Nanobody recognition of the response regulator DivK

DivK is a bacterial response regulator involved in polar differentiation. The site considered here comprises an exposed strand and the helices and loops around it.

Target sequence: MAMPARILLVEHNPYNLELLSTLLEKEGYLTLGVTTLEAFDQALANAPIIHLALVDIDGFDRGIWLRCEALHARGIPLLVIAPGTSLAGRGESYRYGARGVLIKPLVTREVVTAIASLLEGSA

Starting nanobody sequence: EVQLLESGGGLVQAGDSLRLSCAASGRTESINIIGWFRQAPGKEREFVAAISLYRKRKYYADSVKGRFTISRDNAKNTVYLQMNSLKPEDTAIYYCAATGIFPDEFESAQSLYNYWGQGTQVTVSS

Modelled complex:
């Protein structure tokens, strides 16, 4: 079997990060998690190959979008998680290269399906 | 910015024990994992052990399992490496390293660590 895809998880709240990590690992993915923009930069500079990034913009300042641009420049598919009231966040997500946007509150099946779809489309 | 300072190295005989300390200072709230790597003369730096500060998980290289124990003191931002049953093969400079990344299976990959101490020498004579 080929090596599992590696998902970068960007999530300000470490409890939510662990929940997403557990979910995706159960689905057979490798995960790398970050809770700060500094750790995000470290992951982009030093991590093994990242096949997709799941970025929850909630809790980060505008610097999150510079990192989304860096993902796009590297050809890493970007899936953004945004607050349910943030229509502007949806528009900015696509401007900065997102391939999709998930609106909170998240449904497990929707997250897994969106990731699988984007990984299949980039293969 | 995070600073790491190792201490506790020294010269011991085979079979002895040592305890290394790694004191972290600065923006320590951004750190998830603190680990130990070692480099013997003429060899590549290799992973020894790591501890996840949020998950309370511990990771060990196969060569040290059962002999080394990693632990932490949250109040002092300090991580310890208790090294028991030391062998001459354990002779190396031991480096403390830290990362804010939450790896699942790559905690042993030195490329994920961006903060490094200066190292402390451990010498185990036969």
């Amino acid at each position: 079997m080929a090596m599992p895809a590696r998902i970068l998880l960007v999530e300000h709240n470490p409890y939510n990060l662990e929940l997403l990590s557990t979910l995706l690992e159960k689905e057979g993915y490798l995960t790398l998690g970050v809770t700060t923009l500094e750790a995000f930069d470290q992951a982009l500079a030093n991590a093994p190959i990242i096949h997709l990034a799941l970025v929850d913009i909630d809790g980060f300042d505008r610097g999150i979008w510079l990192r989304c641009e860096a993902l796009h420049a590297r050809g890493i598919p970007l899936l953004v998680i945004a607050p349910g009231t943030s229509l502007a966040g949806r528009g900015e997500s696509y401007r900065y290269g997102a391939r999709g946007v998930l609106i909170k509150p998240l449904v497990t099946r929707e997250v897994v399906t969106a990731i699988a779809s984007l990984l299949e489309g980039s293969a | 910015e995070v600073q790491l300072l190792e201490s506790g190295g020294g010269l011991v005989q085979a079979g002895d024990s040592l305890r290394l300390s790694c004191a972290a200072s600065g923006r320590t709230e951004s750190i998830n994992i603190i680990g130990w790597f070692r480099q013997a003369p003429g060899k590549e730096r290799e992973f020894v052990a790591a501890i996840s500060l949020y998950r309370k998980r511990k990771y060990y290289a196969d060569s040290v399992k059962g002999r080394f124990t990693i632990s932490r003191d949250n109040a002092k931002n300090t991580v310890y490496l208790q090294m028991n049953s030391l062998k001459p093969e354990d002779t190396a400079i031991y480096y403390c390293a830290a990362t804010g990344i939450f790896p699942d299976e790559f905690e042993s990959a030195q490329s994920l660590y961006n903060y490094w101490g200066q190292g402390t020498q451990v010498t185990v004579s036969s």

Numbering is sequential along each chain, without an antibody scheme. The target's strand spans Leu30 to Val34, flanked by one helix bearing Glu18 and Glu25 and another bearing Gln42 and Ala43. All structures and binding effects described here are computed, not measured. Each candidate is made from, and compared with, the best design so far, called the template.

The first candidate has serine in place of Arg55 in CDR2 and aspartate in place of Glu105 in CDR3. Arg55 forms a salt bridge with target Glu18 and a hydrogen bond with Ser21; Glu105 has no lasting contact. Predicted affinity comes out ahead, making this the template. Ser55 hydrogen-bonds to target Glu18 and Asp105 stays free, suggesting that this salt bridge is dispensable.

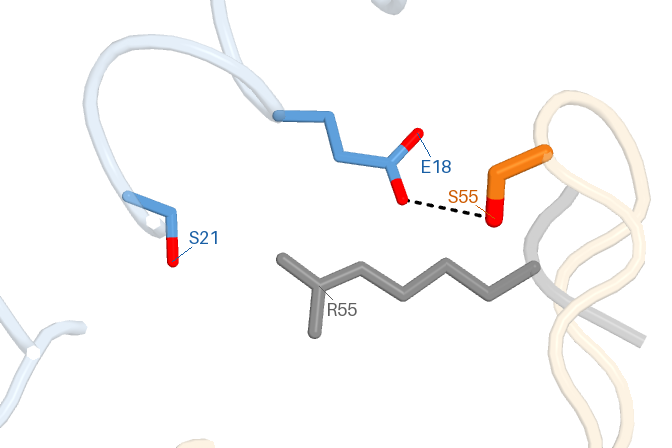
Serine (new, orange) in place of Arg55 (old, gray), with target Glu18 and Ser21 (blue). The close-ups each come from a single predicted structure, whose polar contacts are dashed; the text follows the consensus of the predictions, so the two can differ.

Next, CDR3 takes leucine in place of Ile101, which rests on target Gln42 and Ala43, and tyrosine in place of Ser111, which grazes target Asn46. The computed binding outlook is strongly negative. Leu101 shifts to target Val34 and Ala39, Tyr111 gains nothing, and binder Asn32 and Ser55 lose their hydrogen bonds. Side-chain shape may matter here as much as hydrophobicity.

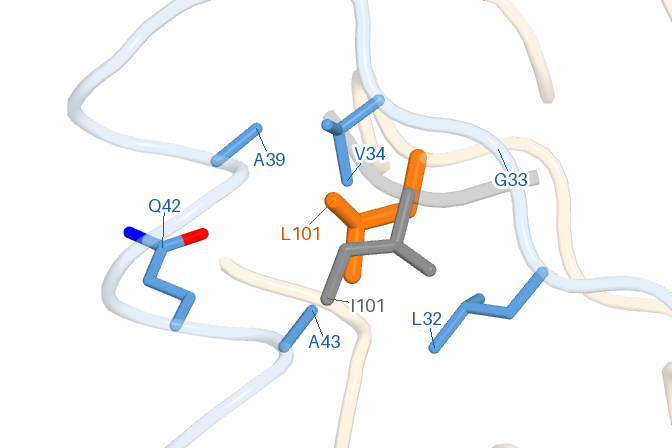
Leucine in place of Ile101, with target Val34, Ala39, Gln42 and Ala43.

Another CDR3 candidate has arginine in place of Phe102 and serine in place of Asp104. The original residues pair backbone to backbone with target Gly33 and Thr31, respectively, and Asp104 forms a salt bridge with target Arg6. The complex is predicted to form about as readily, so the template stays. Arg102 makes salt bridges with target Glu18 and Glu25, perhaps offset by losing the Arg6 bridge and binder Asn32's hydrogen bond.

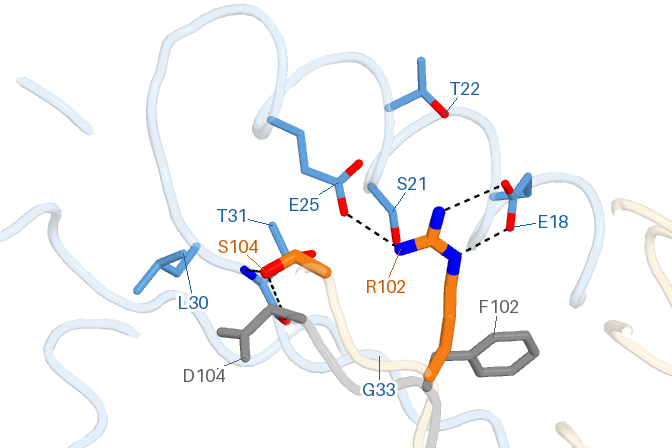
Arginine in place of Phe102 and serine in place of Asp104, with target Glu18, Glu25 and Thr31.

Proline in place of Gly100, which lies lightly against target Gly33 to Thr35 and Ala39, accompanies threonine in place of the helix-contacting Ile101. This pair greatly underperforms the template in predicted binding. Thr101 leaves the helix for target Leu32, and polar links to target Arg6, Glu18 and Thr35 disappear. A constrained backbone, a smaller hydrophobic surface, or both could be responsible.

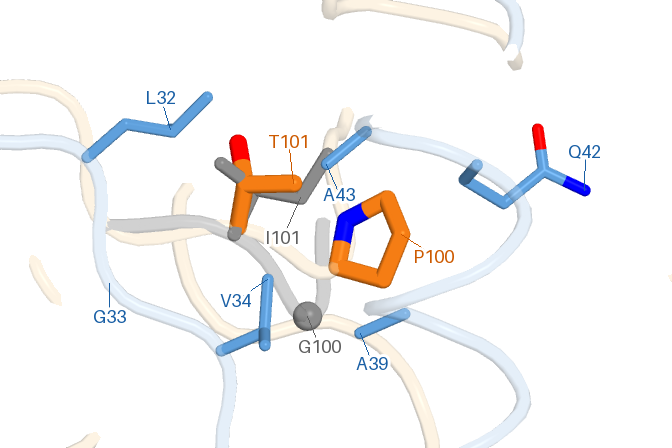
Proline in place of Gly100 and threonine in place of Ile101, with target Leu32, Ala39 and Gln42.

Tryptophan in place of Gly100 and leucine in place of Pro103 alter two CDR3 residues that only brush the target strand. Introducing them sharply decreases predicted affinity. No reliable binding arrangement emerges, so contacts cannot explain the loss, though crowding or a changed loop shape is plausible.

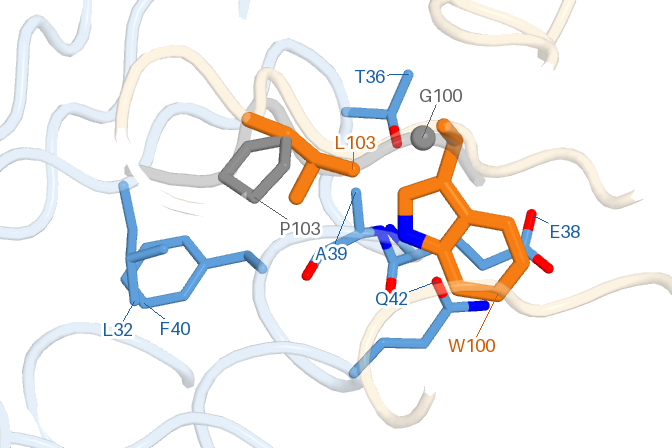
Tryptophan in place of Gly100 and leucine in place of Pro103, overlaid on the template's pose near target Leu32, Ala39 and Gln42.

The next mutations are tyrosine in place of CDR2's Arg57, threonine in place of Ile101 and phenylalanine in place of Asp104. The original residues meet target Glu18, the Gln42 helix and Arg6, respectively. The nanobody ends up binding far worse in the prediction. Its placement is uncertain, but removing two salt-bridging residues and shrinking a hydrophobic one may leave too little to hold it.

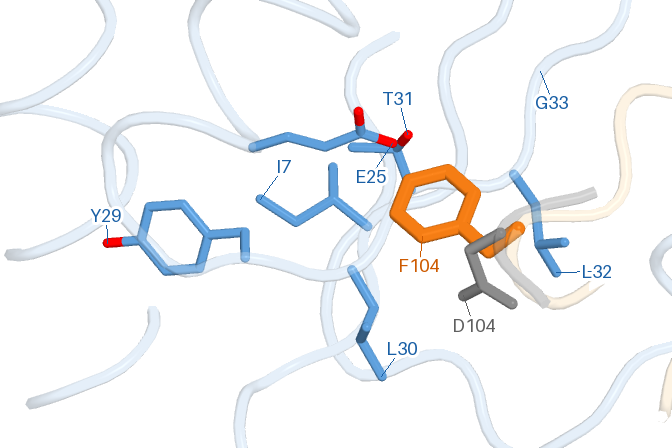
Phenylalanine in place of Asp104, overlaid on the template's pose near target Glu25, Leu30 and Thr31.

Leucine in place of CDR1's Asn32, which hydrogen-bonds to target Thr35, is combined with arginine in place of Phe102, which lies on target Gly33. Modelled affinity comes out ahead, and both mutations enter the template. Binder Leu32 rests against target Thr35, while Arg102 keeps the backbone pairing and bridges target Glu18 and Glu25. Charge complementarity probably helps, but the earlier even result with this arginine suggests that its companion mutation matters.

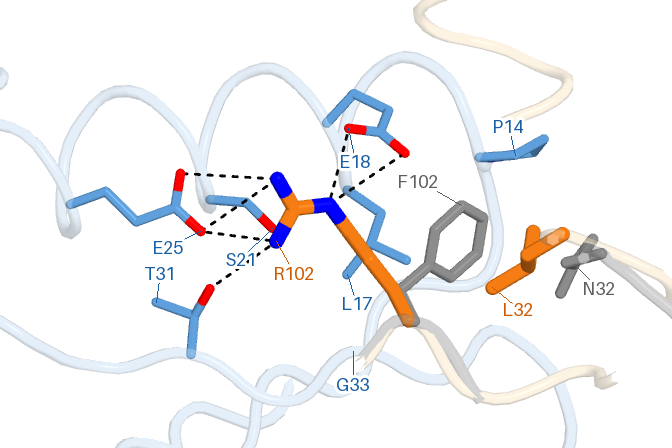
Leucine in place of Asn32 and arginine in place of Phe102, with target Leu17, Glu18, Glu25 and Gly33.

CDR3 then receives threonine in place of Gly100 and serine in place of both Asp104 and Asn114. Gly100 skims the target strand, Asp104 pairs with target Arg6 and Thr31, and Asn114 leans on target Gln42. The predicted outlook is positive, and all three mutations join the template. Thr100 hydrogen-bonds to target Gln42, Ser104 adds a bond to the target's Thr31 backbone, and Ile101 gains target Leu32 and Val34. Small hydroxyl side chains may seat the loop more closely, though their contributions cannot be separated.

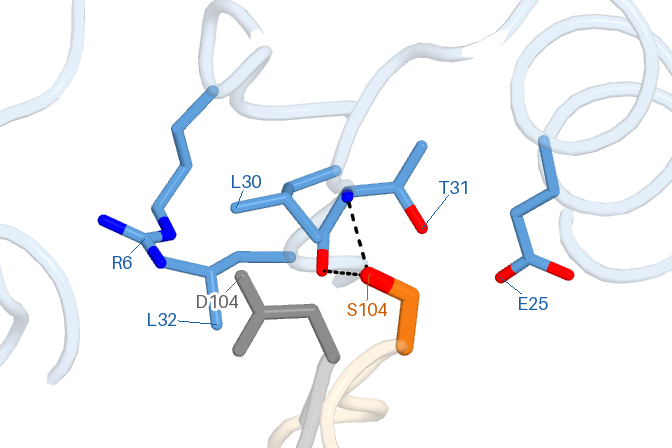
Serine in place of Asp104, with target Arg6, Glu25, Leu30 and Thr31.

Isoleucine in place of binder Leu32 and serine in place of Thr100 change the partners of target Thr35 and Gln42. The complex is expected to form less readily. Both new residues make only glancing contacts, and the Gln42 hydrogen bond is lost. Even close chemical relatives apparently differ enough in shape to loosen the fit.

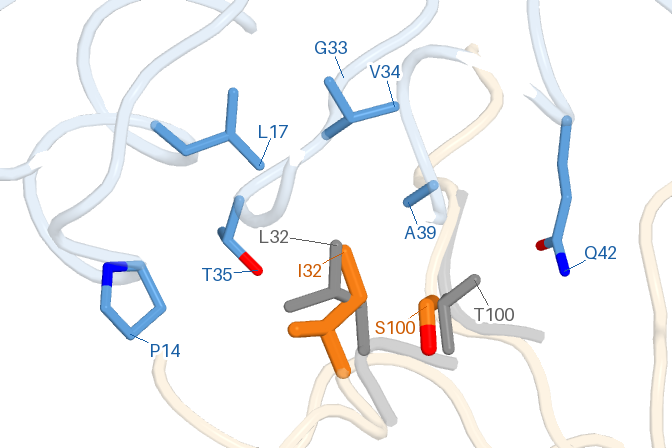
Isoleucine in place of binder Leu32 and serine in place of Thr100, with target Gly33, Thr35 and Gln42.

Another candidate carries glutamine in place of Tyr54, isoleucine in place of Ser55 and lysine in place of Arg102. Tyr54 covers target Pro14 and Tyr15, Ser55 bonds to target Glu18, and Arg102 bridges that glutamate and Glu25. This set underperforms the template in computed binding. Lys102 preserves both salt bridges, but binder positions 52 and 55 lose their hydrogen bonds to Glu18, so the cost may lie in CDR2.

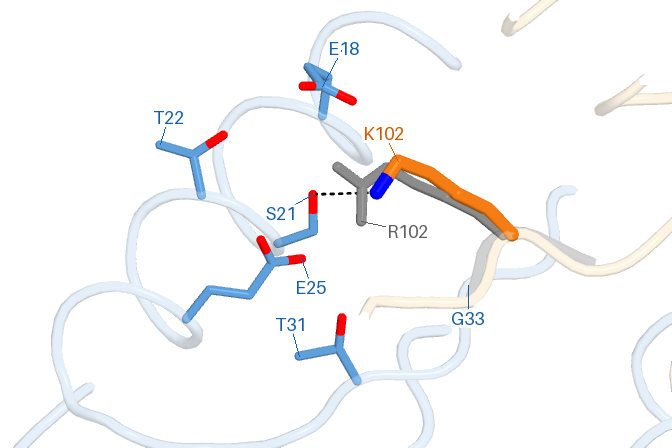
Lysine in place of Arg102, with target Glu18, Ser21 and Glu25.

Tryptophan in place of Ile101, which sits between the target's strand and Gln42 helix, comes with tyrosine in place of Ser111, near target Asn46. Introducing these greatly lowers modelled affinity. Trp101 extends to target Asn46 and Ala47 and Tyr111 reaches target Pro48, but binder Thr100 loses its hydrogen bond and Leu112 its contact with Ala47. The added bulk seems to displace neighboring interactions.

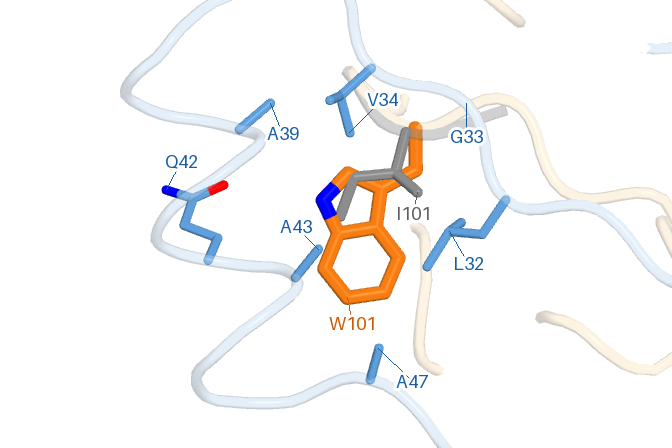
Tryptophan in place of Ile101, with target Leu32, Val34, Gln42 and Ala47.

Serine in place of binder Leu32, which contacts target Thr35, is paired with tryptophan in place of Tyr54, which covers target Pro14 and Tyr15. The nanobody ends up with much weaker predicted binding. Ser32 finds no stable partner, Trp54 exchanges target Tyr15 for Leu17 and Thr35, and binder Ser52 and Ser55 lose their bonds to Glu18. The larger ring may pull CDR2 out of position.

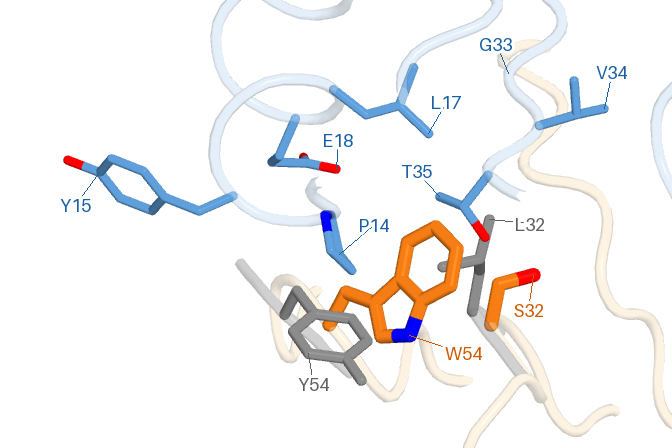
Serine in place of binder Leu32 and tryptophan in place of Tyr54, with target Pro14, Tyr15, Leu17 and Thr35.

Arginine is next put in place of both Ser52 and Ser104, which hydrogen-bond to target Glu18 and Thr31, respectively. Computed affinity comes out far behind. Arg52 scarcely meets Glu18, and Arg104 bonds to the backbone of target Tyr29. Neither forms a salt bridge, suggesting that positive charge near this acidic helix helps only where the geometry suits it.

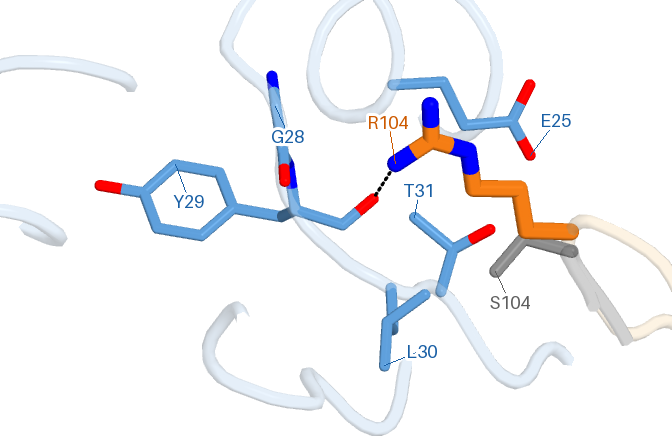
Arginine in place of Ser104, with target Glu25, Tyr29 and Thr31.

Glycine in place of CDR1's Ser30, which grazes target Thr35 and Thr36, accompanies isoleucine in place of the glutamate-bridging Arg102. The modelled complex forms less readily. Gly30 remains peripheral, while Ile102 keeps the backbone pairing and lies against target Leu17 and Glu18. The missing salt bridges are the likeliest cause.

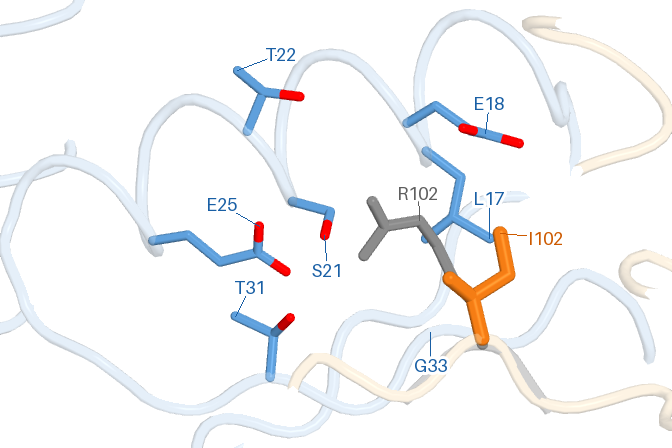
Isoleucine in place of Arg102, with target Leu17, Glu18 and Glu25.

Threonine in place of Ser30, glutamine in place of Arg102 and glutamate in place of Ser104 alter residues facing the target's Thr35 loop, acidic helix and strand, respectively. The set falls far short of the template in predicted binding. Thr30 meets target Thr36 and Glu104 pairs with target Arg6, but Gln102 cannot make salt bridges, and the CDR2 serines lose their bonds to Glu18. These losses probably outweigh the gains.

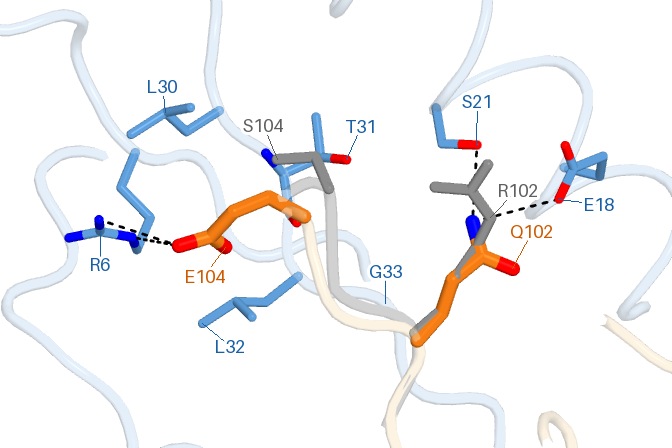
Glutamine in place of Arg102 and glutamate in place of Ser104, with target Arg6, Glu18, Ser21 and Thr31.

The best design overall carries Leu32, Ser55, Thr100, Arg102, Ser104, Asp105 and Ser114. It has a confidently modelled interface and is predicted to bind far better than the starting nanobody.

Final sequence: EVQLLESGGGLVQAGDSLRLSCAASGRTESILIIGWFRQAPGKEREFVAAISLYSKRKYYADSVKGRFTISRDNAKNTVYLQMNSLKPEDTAIYYCAATTIRPSDFESAQSLYSYWGQGTQVTVSS

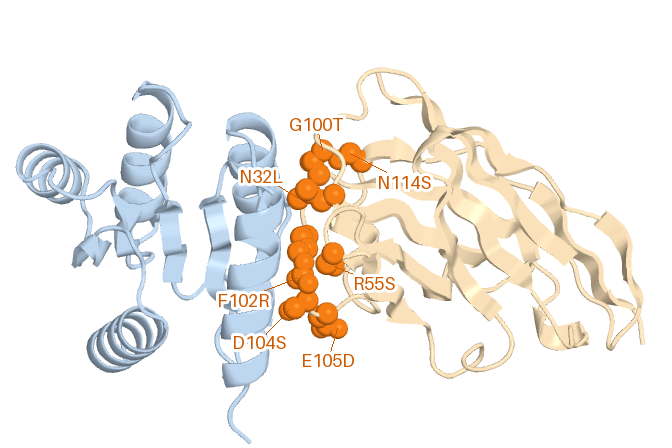
The final complex, with DivK pale blue, the nanobody pale orange and the mutated side chains as orange spheres.

The predictions favor a CDR3 whose backbone pairs with target Thr31 and Gly33 while its side chains engage both flanking helices. On the binder, this means threonine at 100 to bond with target Gln42, isoleucine at 101 to fit between strand and helix, a long cation at 102, preferably arginine, to reach target Glu18 and Glu25, and a small polar residue at 104. Binder Ser52 and Ser55 add hydrogen bonds to Glu18, Tyr54 covers target Pro14 and Tyr15, and binder Leu32 rests on target Thr35.

Because every candidate combines mutations, these individual preferences remain inferences. Within that limit, the predictions disfavor proline or tryptophan at 100, leucine, threonine or tryptophan at 101, losing the charge at 102, and large side chains at 52, 104 or 111. They also weigh against extra contacts that come at the expense of the hydrogen bonds to target Glu18 and Gln42.